# Antibody Fv design against a Sulfurimonadaceae globin domain-containing protein

Target, a globin domain-containing protein from Sulfurimonadaceae: MIPEEHFKNLQKSAPKVAENIHEITERTFTLLFDAHPELKVLFKDVSREYPREFGSAVLALSSLIDRPDKLQLFAVKFKAMHPSVSPEAFGFMFEALLRAMKQVMGLKALPKAINAWDAAITHFREHYL

Starting Fv, with heavy (HC) and light (LC) chains each numbered sequentially: VH: EVQLQQSGAELVKPGASVKLSCTASGFTFTKYLMHWVKQRPEQGLEWIGRIFPLDDDTKYDPKFQGKATITADTSSNTAYLQLSSLTSEDTAVYYCARGRNFFYWGQGTTLTVSS VL: DIVLTQSQKFMSTSVGDRVSVTCKASQNIGYDLAWYQQKPGQSPKALIYSAKNRYSGVPDRFTGSGSGTDFTLTISNVQSEDLAEYFCQQYMGEPTTFGGGTKLEIK

The two are predicted to dock like this:
């Protein structure tokens, strides 16, 4: 479970992230593959709908982070979306996601919101992925 | 570049305690689980336990409850394994590793328990 | 605890051969299985994650297969540098556990 303060800030920021989720997703993979072009091959077997599915999964994480049983089932589905992505590559992908949130949302990306998403992502990665 | 640097070999007497260290660099220490693994030639690899340095959350294999204590110091990015009441069964190589899939391993620390 | 059994503790082979190392789990672990290579005097090196996927830099003669309870690491066209001990690991649950290992000798 993440700290209650982070959970509250996660919930407060989720609507603004949702409004921007398509651009955040596009920026995430631009940043990831610019920094780590060798990782592109790990995403060759994803579905045609992967960008939309990824964006939806990011938003779903914010609603599931306080529900361990549902989060466990979600993790299985999340790994299946990108079956060749290694645990190390998930780390780079989530770093790119956080940078993309900051870049796309600009000054509206309050430090409290970014810290809350970082906490949720770290908890999800280290305990479920 | 991720690195896990372990402390040097130890020669200790039965009944004593020892504290082994694993110093991390190249990543944010508080964001990753740190694991300890014991290896003996005939017993293979045995997971001892792990710590989440952010909140000091620890878990141990039941076989190591009471034998092992895992701690972390976030100011020095160092994880520790303390072994108590040493016997010849504790003679082994001890590894630290990062994350769930153990892609990053320390170089190992040889512990010899001998009279 | 989830027990992983590597039934063959020792295997002997020749350069150019094909060998298979097996790992059986005591319960369904899906694809949450990794394979490691450990050469004498060295730390373990990760080869395979999620049962089937090679890490970058791992030769394609190493192939992981299986799911659920039955897993195999296949080494085709064995090379002299493949002299090592091979371990499986499950990471579905805590405690994470390892197989007993399989020592591969090259004639």
């Amino acid at each position: 479970m993440i700290p209650e303060e982070h959970f509250k800030n996660l919930q407060k920021s989720a609507p603004k992230v949702a409004e921007n989720i398509h651009e955040i997703t596009e920026r995430t993979f631009t940043l990831l593959f610019d920094a780590h072009p060798e990782l592109k091959v790990l995403f060759k077997d994803v579905s045609r709908e992967y960008p939309r599915e990824f964006g939806s999964a990011v938003l779903a994480l914010s609603s599931l982070i306080d529900r361990p049983d549902k989060l466990q089932l979600f993790a299985v589905k999340f790994k299946a979306m990108h079956p060749s992505v290694s645990p190390e590559a998930f780390g780079f992908m989530f770093e790119a996601l956080l940078r993309a949130m900051k870049q796309v949302m600009g000054l509206k990306a309050l430090p409290k919101a970014i810290n809350a998403w970082d906490a949720a992502i770290t908890h999800f990665r280290e305990h479920y992925l | 570049e991720v690195q896990l640097q372990q402390s040097g070999a130890e020669l200790v007497k039965p009944g004593a305690s020892v504290k082994l260290s694993c110093t991390a660099s190249g990543f944010t220490f508080t964001k990753y689980l740190m694991h300890w693994v014991k290896q003996r030639p005939e017993q293979g690899l045995e997971w001892i336990g792990r710590i989440f340095p952010l909140d000091d959350d620890t878990k141990y294999d039941p076989k190591f409850q009471g034998k092992a204590t895992i701690t972390a110091d976030t100011s020095s990015n160092t994880a520790y394994l303390q072994l108590s009441s040493l016997t010849s069964e504790d003679t082994a190589v001890y590894y630290c590793a990062r994350g769930r899939n153990f892609f990053y391993w320390g170089q190992g620390t040889t512990l010899t328990v001998s009279s | 605890d989830i027990v992983l059994t590597q039934s063959q503790k020792f295997m002997s082979t020749s350069v150019g051969d094909r060998v298979s190392v097996t790992c059986k789990a005591s319960q369904n672990i899906g694809y949450d299985l990794a394979w490691y290579q450990q050469k004498p005097g060295q730390s373990p090196k990760a080869l395979i994650y999620s049962a089937k996927n090679r890490y970058s830099g791992v030769p394609d003669r190493f192939t992981g297969s299986g799911s659920g309870t039955d897993f195999t690491l296949t080494i085709s066209n064995v090379q002299s540098e493949d002299l090592a001990e091979y371990f499986c690991q499950q990471y579905m649950g805590e405690p994470t556990t390892f197989g007993g290992g399989t020592k591969l000798e090259i004639k």

All structures and binding outcomes here are computed predictions, and none comes from an experiment.

## CDR-H1, CDR-H3 and CDR-L1

Trial 1 is HC Y32N/Y104S. Per the model, binding drops far below that of the starting design, which serves as the template. HC Y32 in CDR-H1 rests against target R125 and E126, while HC Y104 in CDR-H3 lies against target E88 and hydrogen bonds to it. The variant cannot be placed reliably on the target. Losing two broad rings to small polar side chains may cost too much contact surface, though neither mutation is tested alone.

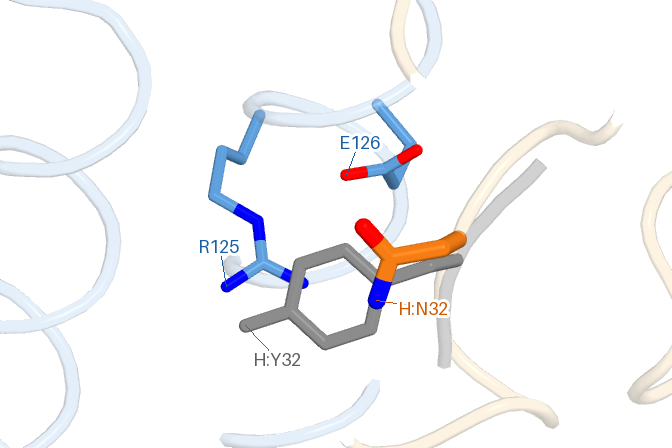
HC Y32N beside target R125 and E126, with the old side chain gray, the new one orange and target residues blue. The close-ups each come from a single predicted structure, whose polar contacts are dashed; some don't hold up in repeat predictions, and the text doesn't count them.

Trial 2 is HC F103Q/LC D32E. My guess from the prediction is that binding weakens sharply. HC F103 only grazes target E88, whereas LC D32 in CDR-L1 forms a salt bridge with target K79. No dependable binding pose emerges. Glutamate keeps the charge but adds a methylene, which could misalign the bridge, although this trial cannot separate that from the loss of the phenyl ring.

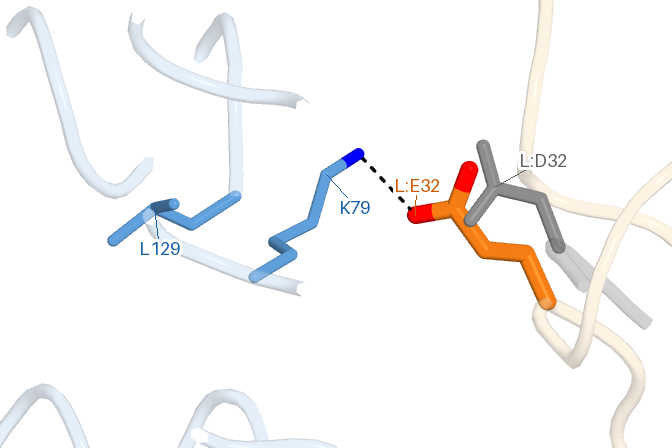
LC D32E with target K79 and L129.

## CDR-H2 and CDR-H3

Trial 3 is HC D55E/N101L. According to the structural model, it increases binding to the target. HC D55 in CDR-H2 has no lasting contact, but E55 hydrogen bonds to target H123 and H127 and leans on H123. The extra methylene probably brings the carboxylate within reach of the histidines. HC L101 sits against target P87, as N101 does, and its nonpolar side chain plausibly suits the proline ring better.

Nearby, HC F52 gains contact with target E126 and H127, and HC L54 with target T122, while HC Y104 draws away from target E88. The credit cannot be divided between the mutations, and both enter the template.

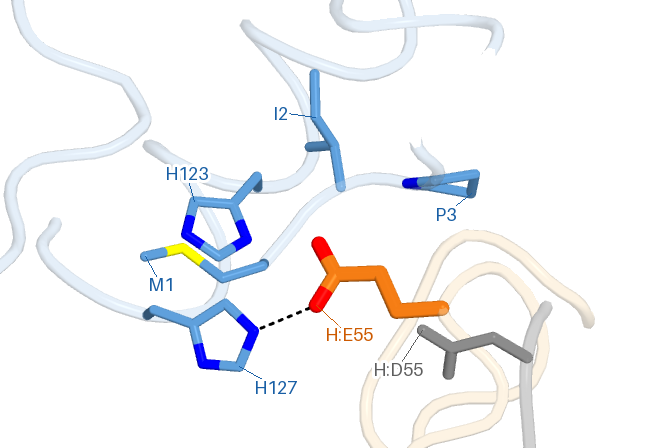
HC D55E with target M1, I2, P3, H123 and H127, the old binder laid onto the new pose.

Trial 4 is HC Y104R, and the computed call is no real difference. Arginine could in principle pair with target E88, but it only brushes that residue, as the template's tyrosine does. The salt bridge from LC D32 to target K79 also disappears, at no evident net cost. The template keeps Y104.

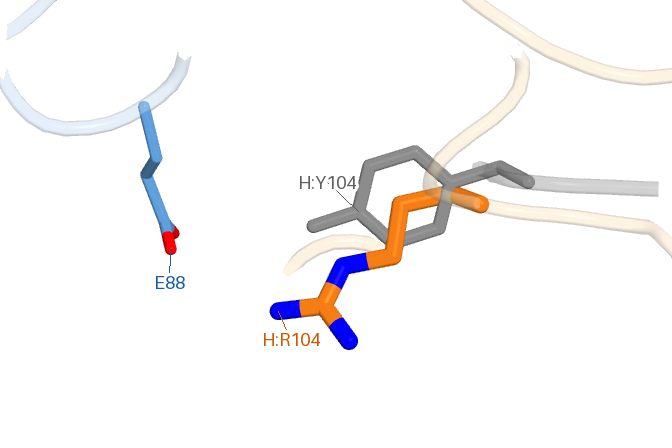
HC Y104R near target E88.

## The heavy-chain loops around target D118 to H127

Trial 5 is HC K31Q/L101M. The binder bearing it is predicted to engage the target far less tightly than the template does. HC K31 forms a salt bridge with target D118, lies against T122 and makes a backbone hydrogen bond to R125. Glutamine removes the charge behind that bridge, while methionine puts a more flexible chain where HC L101 meets target P87. The variant has no trustworthy pose. The lost charge is a plausible cause, but it is not isolated.

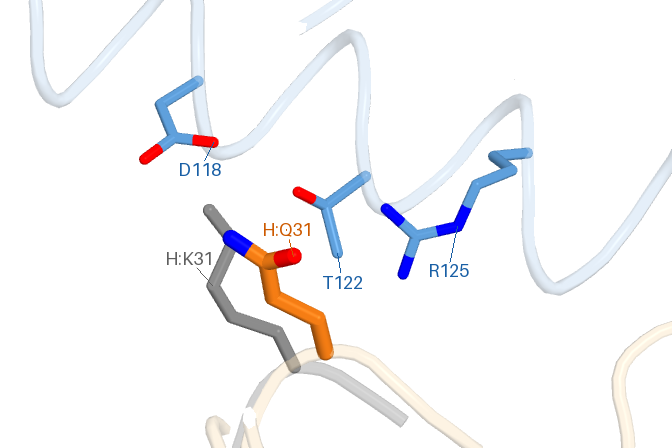
HC K31Q with target D118, T122 and R125, the variant laid onto the earlier design's pose.

Trial 6 is HC Y32L/E55Q. After this change, the binder is expected to bind much more loosely, and its position on the target is uncertain. Leucine lacks the flat ring that HC Y32 sets against target R125 and E126. Glutamine matches the length of HC E55, but its neutral amide may be a poorer partner for target H123 and H127. Either loss could be responsible.

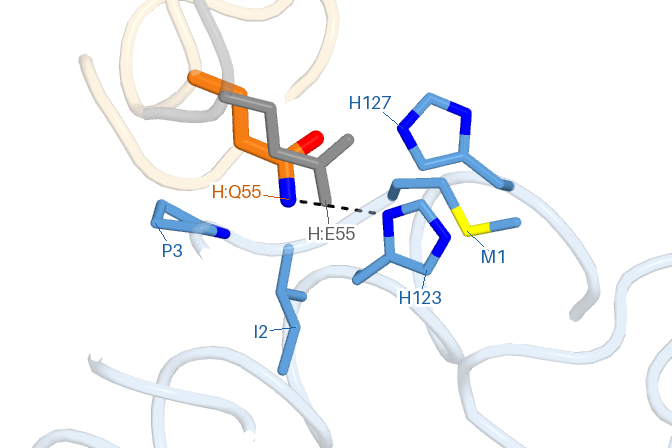
HC E55Q with target M1, I2, P3, H123 and H127.

Trial 7 is HC G99A. Per the model, binding moves downward from the template. Glycine and alanine both make only glancing contact with target E126, so the contacts do not explain the result. The added methyl may crowd or reshape CDR-H3 beside HC R100, which lies along target E126 to L129 and hydrogen bonds to the backbone of H127 and L129. G99 stays.

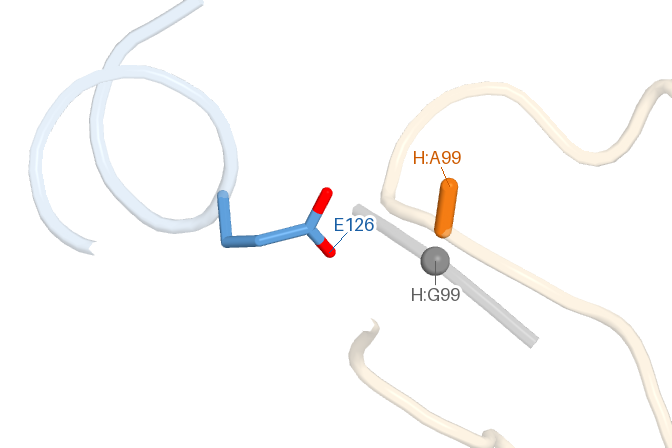
HC G99A near target E126.

## CDR-H2 and CDR-L1

Trial 8 is HC D57Y/LC D32W. My guess, going by the computation, is that it greatly weakens binding. HC D57 sits at the fringe of target H127, and LC D32 pairs with target K79. Both acids become bulky aromatics, and no convincing pose results. Tryptophan cannot form the salt bridge, but trial 4 loses that bridge with little predicted effect, so added bulk at either site may matter more.

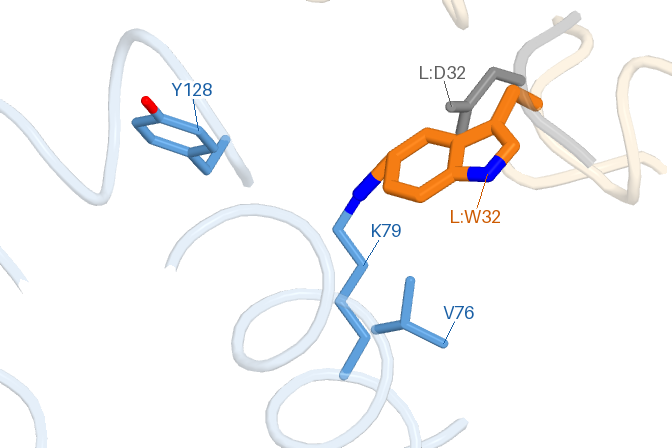
LC D32W with target V76, K79 and Y128.

Trial 9 is HC F52T/E55Y. According to the structural model, it decreases binding by a wide margin and leaves the pose unresolved. HC F52 spans target T122, E126 and H127, a surface that threonine is probably too small to cover. Tyrosine also puts a large neutral ring where HC E55 hydrogen bonds to target H123 and H127. The two effects cannot be told apart, and the template is unchanged.

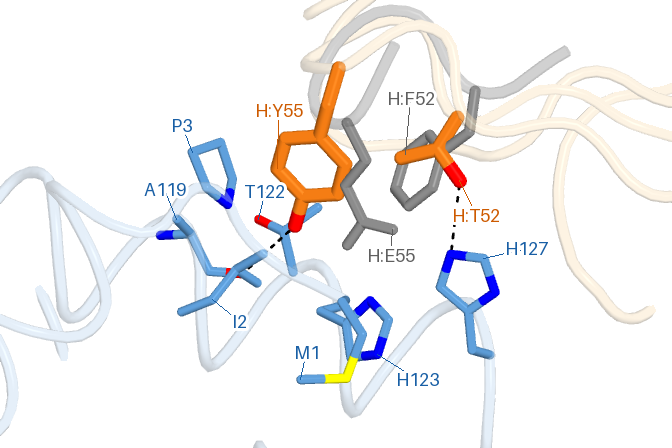
HC F52T/E55Y with target M1, I2, P3, A119, T122, H123 and H127.

## The site around target E126

Trial 10 is HC L33P/D57E, and the predicted call is far worse. HC L33 rests on target E126 and hydrogen bonds to it through its own backbone. Proline has no backbone NH to donate and restricts the loop, which could break that interaction. HC D57E, at the edge of target H127, is chemically milder, but without a reliable pose or a separate test it cannot be cleared.

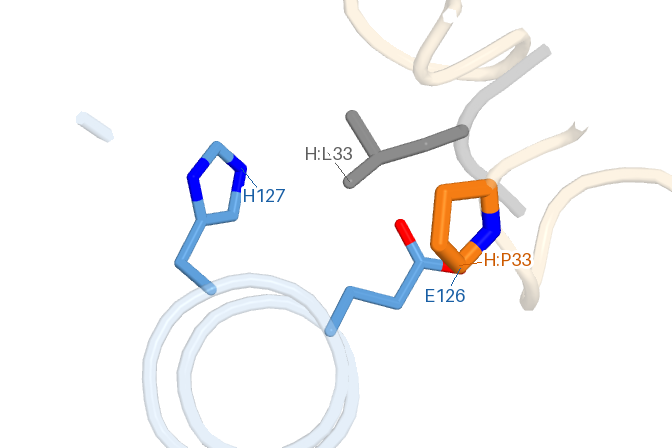
HC L33P with target E126 and H127.

Trial 11 is HC Y32K/L33F. The binder bearing it is modelled to hold the target far less tightly than the template does, with no settled pose. Lysine removes the HC Y32 ring and brings a positive charge toward target R125, while phenylalanine may be too wide for the space at target E126. Every replacement of HC Y32 so far accompanies a steep predicted loss, though always alongside a second mutation.

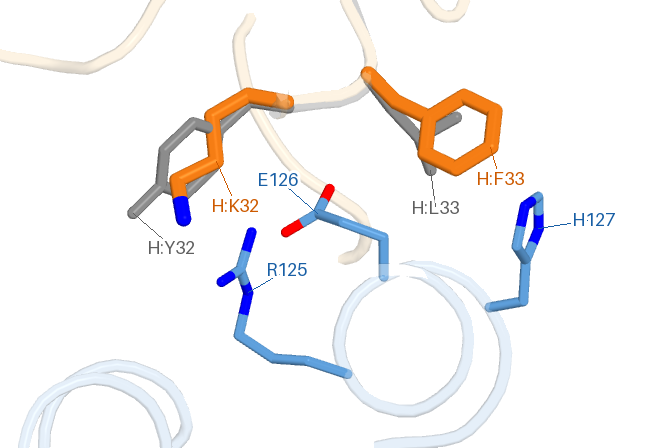
HC Y32K/L33F with target R125, E126 and H127, the variant laid onto the earlier design's pose.

## CDR-L3

Trial 12 is LC M92N. After it, the binder is expected to bind about as before. LC M92 just reaches target Q72, and the shorter asparagine has no persistent contact. This peripheral position seems to contribute little, and the template retains methionine.

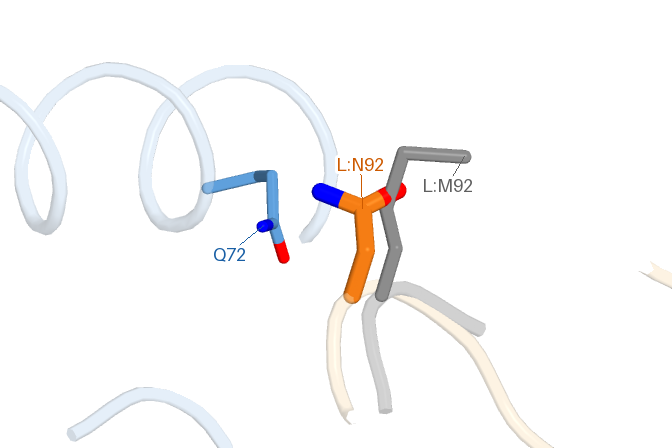
LC M92N near target Q72.

## CDR-H1 and CDR-H3

Trial 13 is HC L33K/F103Q. Per the model, binding moves upward relative to the template. HC K33 keeps leucine's packing and backbone hydrogen bond with target E126. It adds hydrogen bonds to the E126 backbone and to target H127, and also lies against H127. Unlike proline or phenylalanine, lysine offers a slender, flexible chain with a donor at its tip, which may explain the fit.

HC F103 has no stable contact in this template, and Q103 lightly touches target E88. The contacts point to K33, but no variant isolates it. Since F103Q is tolerated here, LC D32E becomes the stronger suspect in trial 2, although the backgrounds differ. Both K33 and Q103 are carried forward.

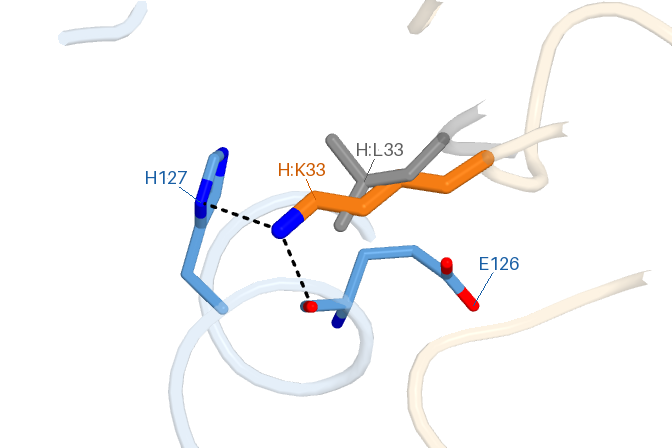
HC L33K with target E126 and H127.

## The light-chain framework

Trial 14 is LC Y49N. My guess from the model is that it strengthens binding. LC Y49 hydrogen bonds to the backbone of target S84 and S86 and presses against S86 and P87, whereas N49 keeps only the P87 contact. Elsewhere, HC L54 gains contact with target A119, and HC R100 gains a backbone hydrogen bond to target E126. The smaller side chain may let the heavy chain seat more closely, outweighing the local losses. N49 joins the template.

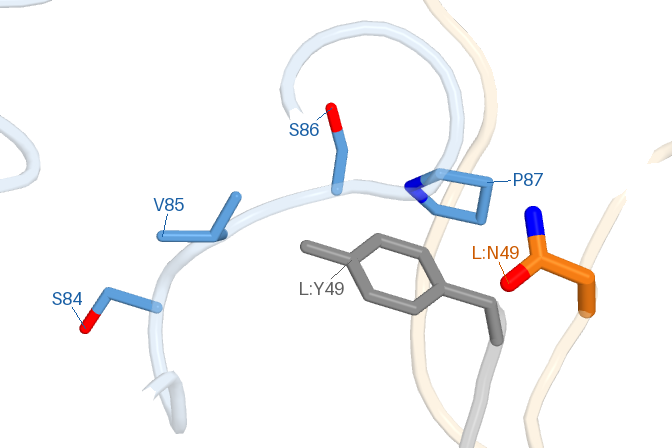
LC Y49N with target S84, V85, S86 and P87.

## The resulting interface

The best design overall carries HC L33K/D55E/N101L/F103Q and LC Y49N. It is predicted to bind far better than the starting Fv, and its interface is modelled with confidence.

Final sequence: VH: EVQLQQSGAELVKPGASVKLSCTASGFTFTKYKMHWVKQRPEQGLEWIGRIFPLEDDTKYDPKFQGKATITADTSSNTAYLQLSSLTSEDTAVYYCARGRLFQYWGQGTTLTVSS VL: DIVLTQSQKFMSTSVGDRVSVTCKASQNIGYDLAWYQQKPGQSPKALINSAKNRYSGVPDRFTGSGSGTDFTLTISNVQSEDLAEYFCQQYMGEPTTFGGGTKLEIK

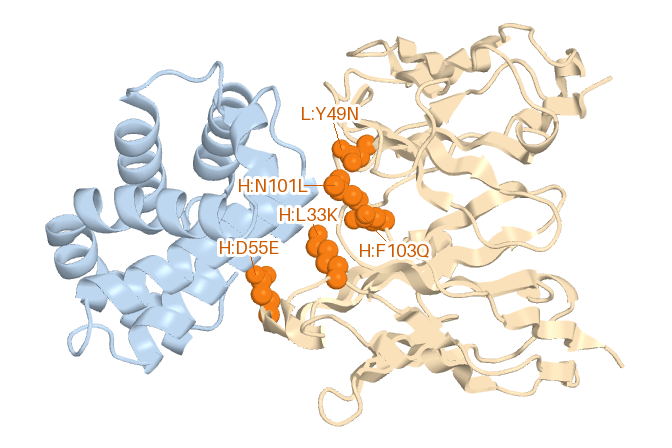
The final complex, with the target pale blue, the binder pale orange and side chains that differ from the start as orange spheres.

The predictions favor a binder centered on the target's C-terminal stretch, D118 to L129. They support a positive charge at HC 31 for target D118, aromatic rings at HC 32 for R125 and at HC 52 for T122, E126 and H127, and leucine at HC 54 for A119 and T122. Target E126 and H127 suit a long hydrogen-bond donor at HC 33. Glutamate at HC 55 reaches target H123 and H127 and, in this design, M1 and I2. HC R100 binds along the end of the target chain despite lying near the like-charged target K79.

Around that core, the favored design sets HC L101 and the compact LC N49 against target P87, hydrogen bonds HC Q103 to target E88, and pairs LC D32 with target K79.

The clearest change to avoid is HC G99A, which lowers predicted binding on its own. Paired mutations also caution against removing the rings at HC 32 and 52, neutralizing HC 31 or 55, placing proline or phenylalanine at HC 33, and enlarging HC 57 or LC 32.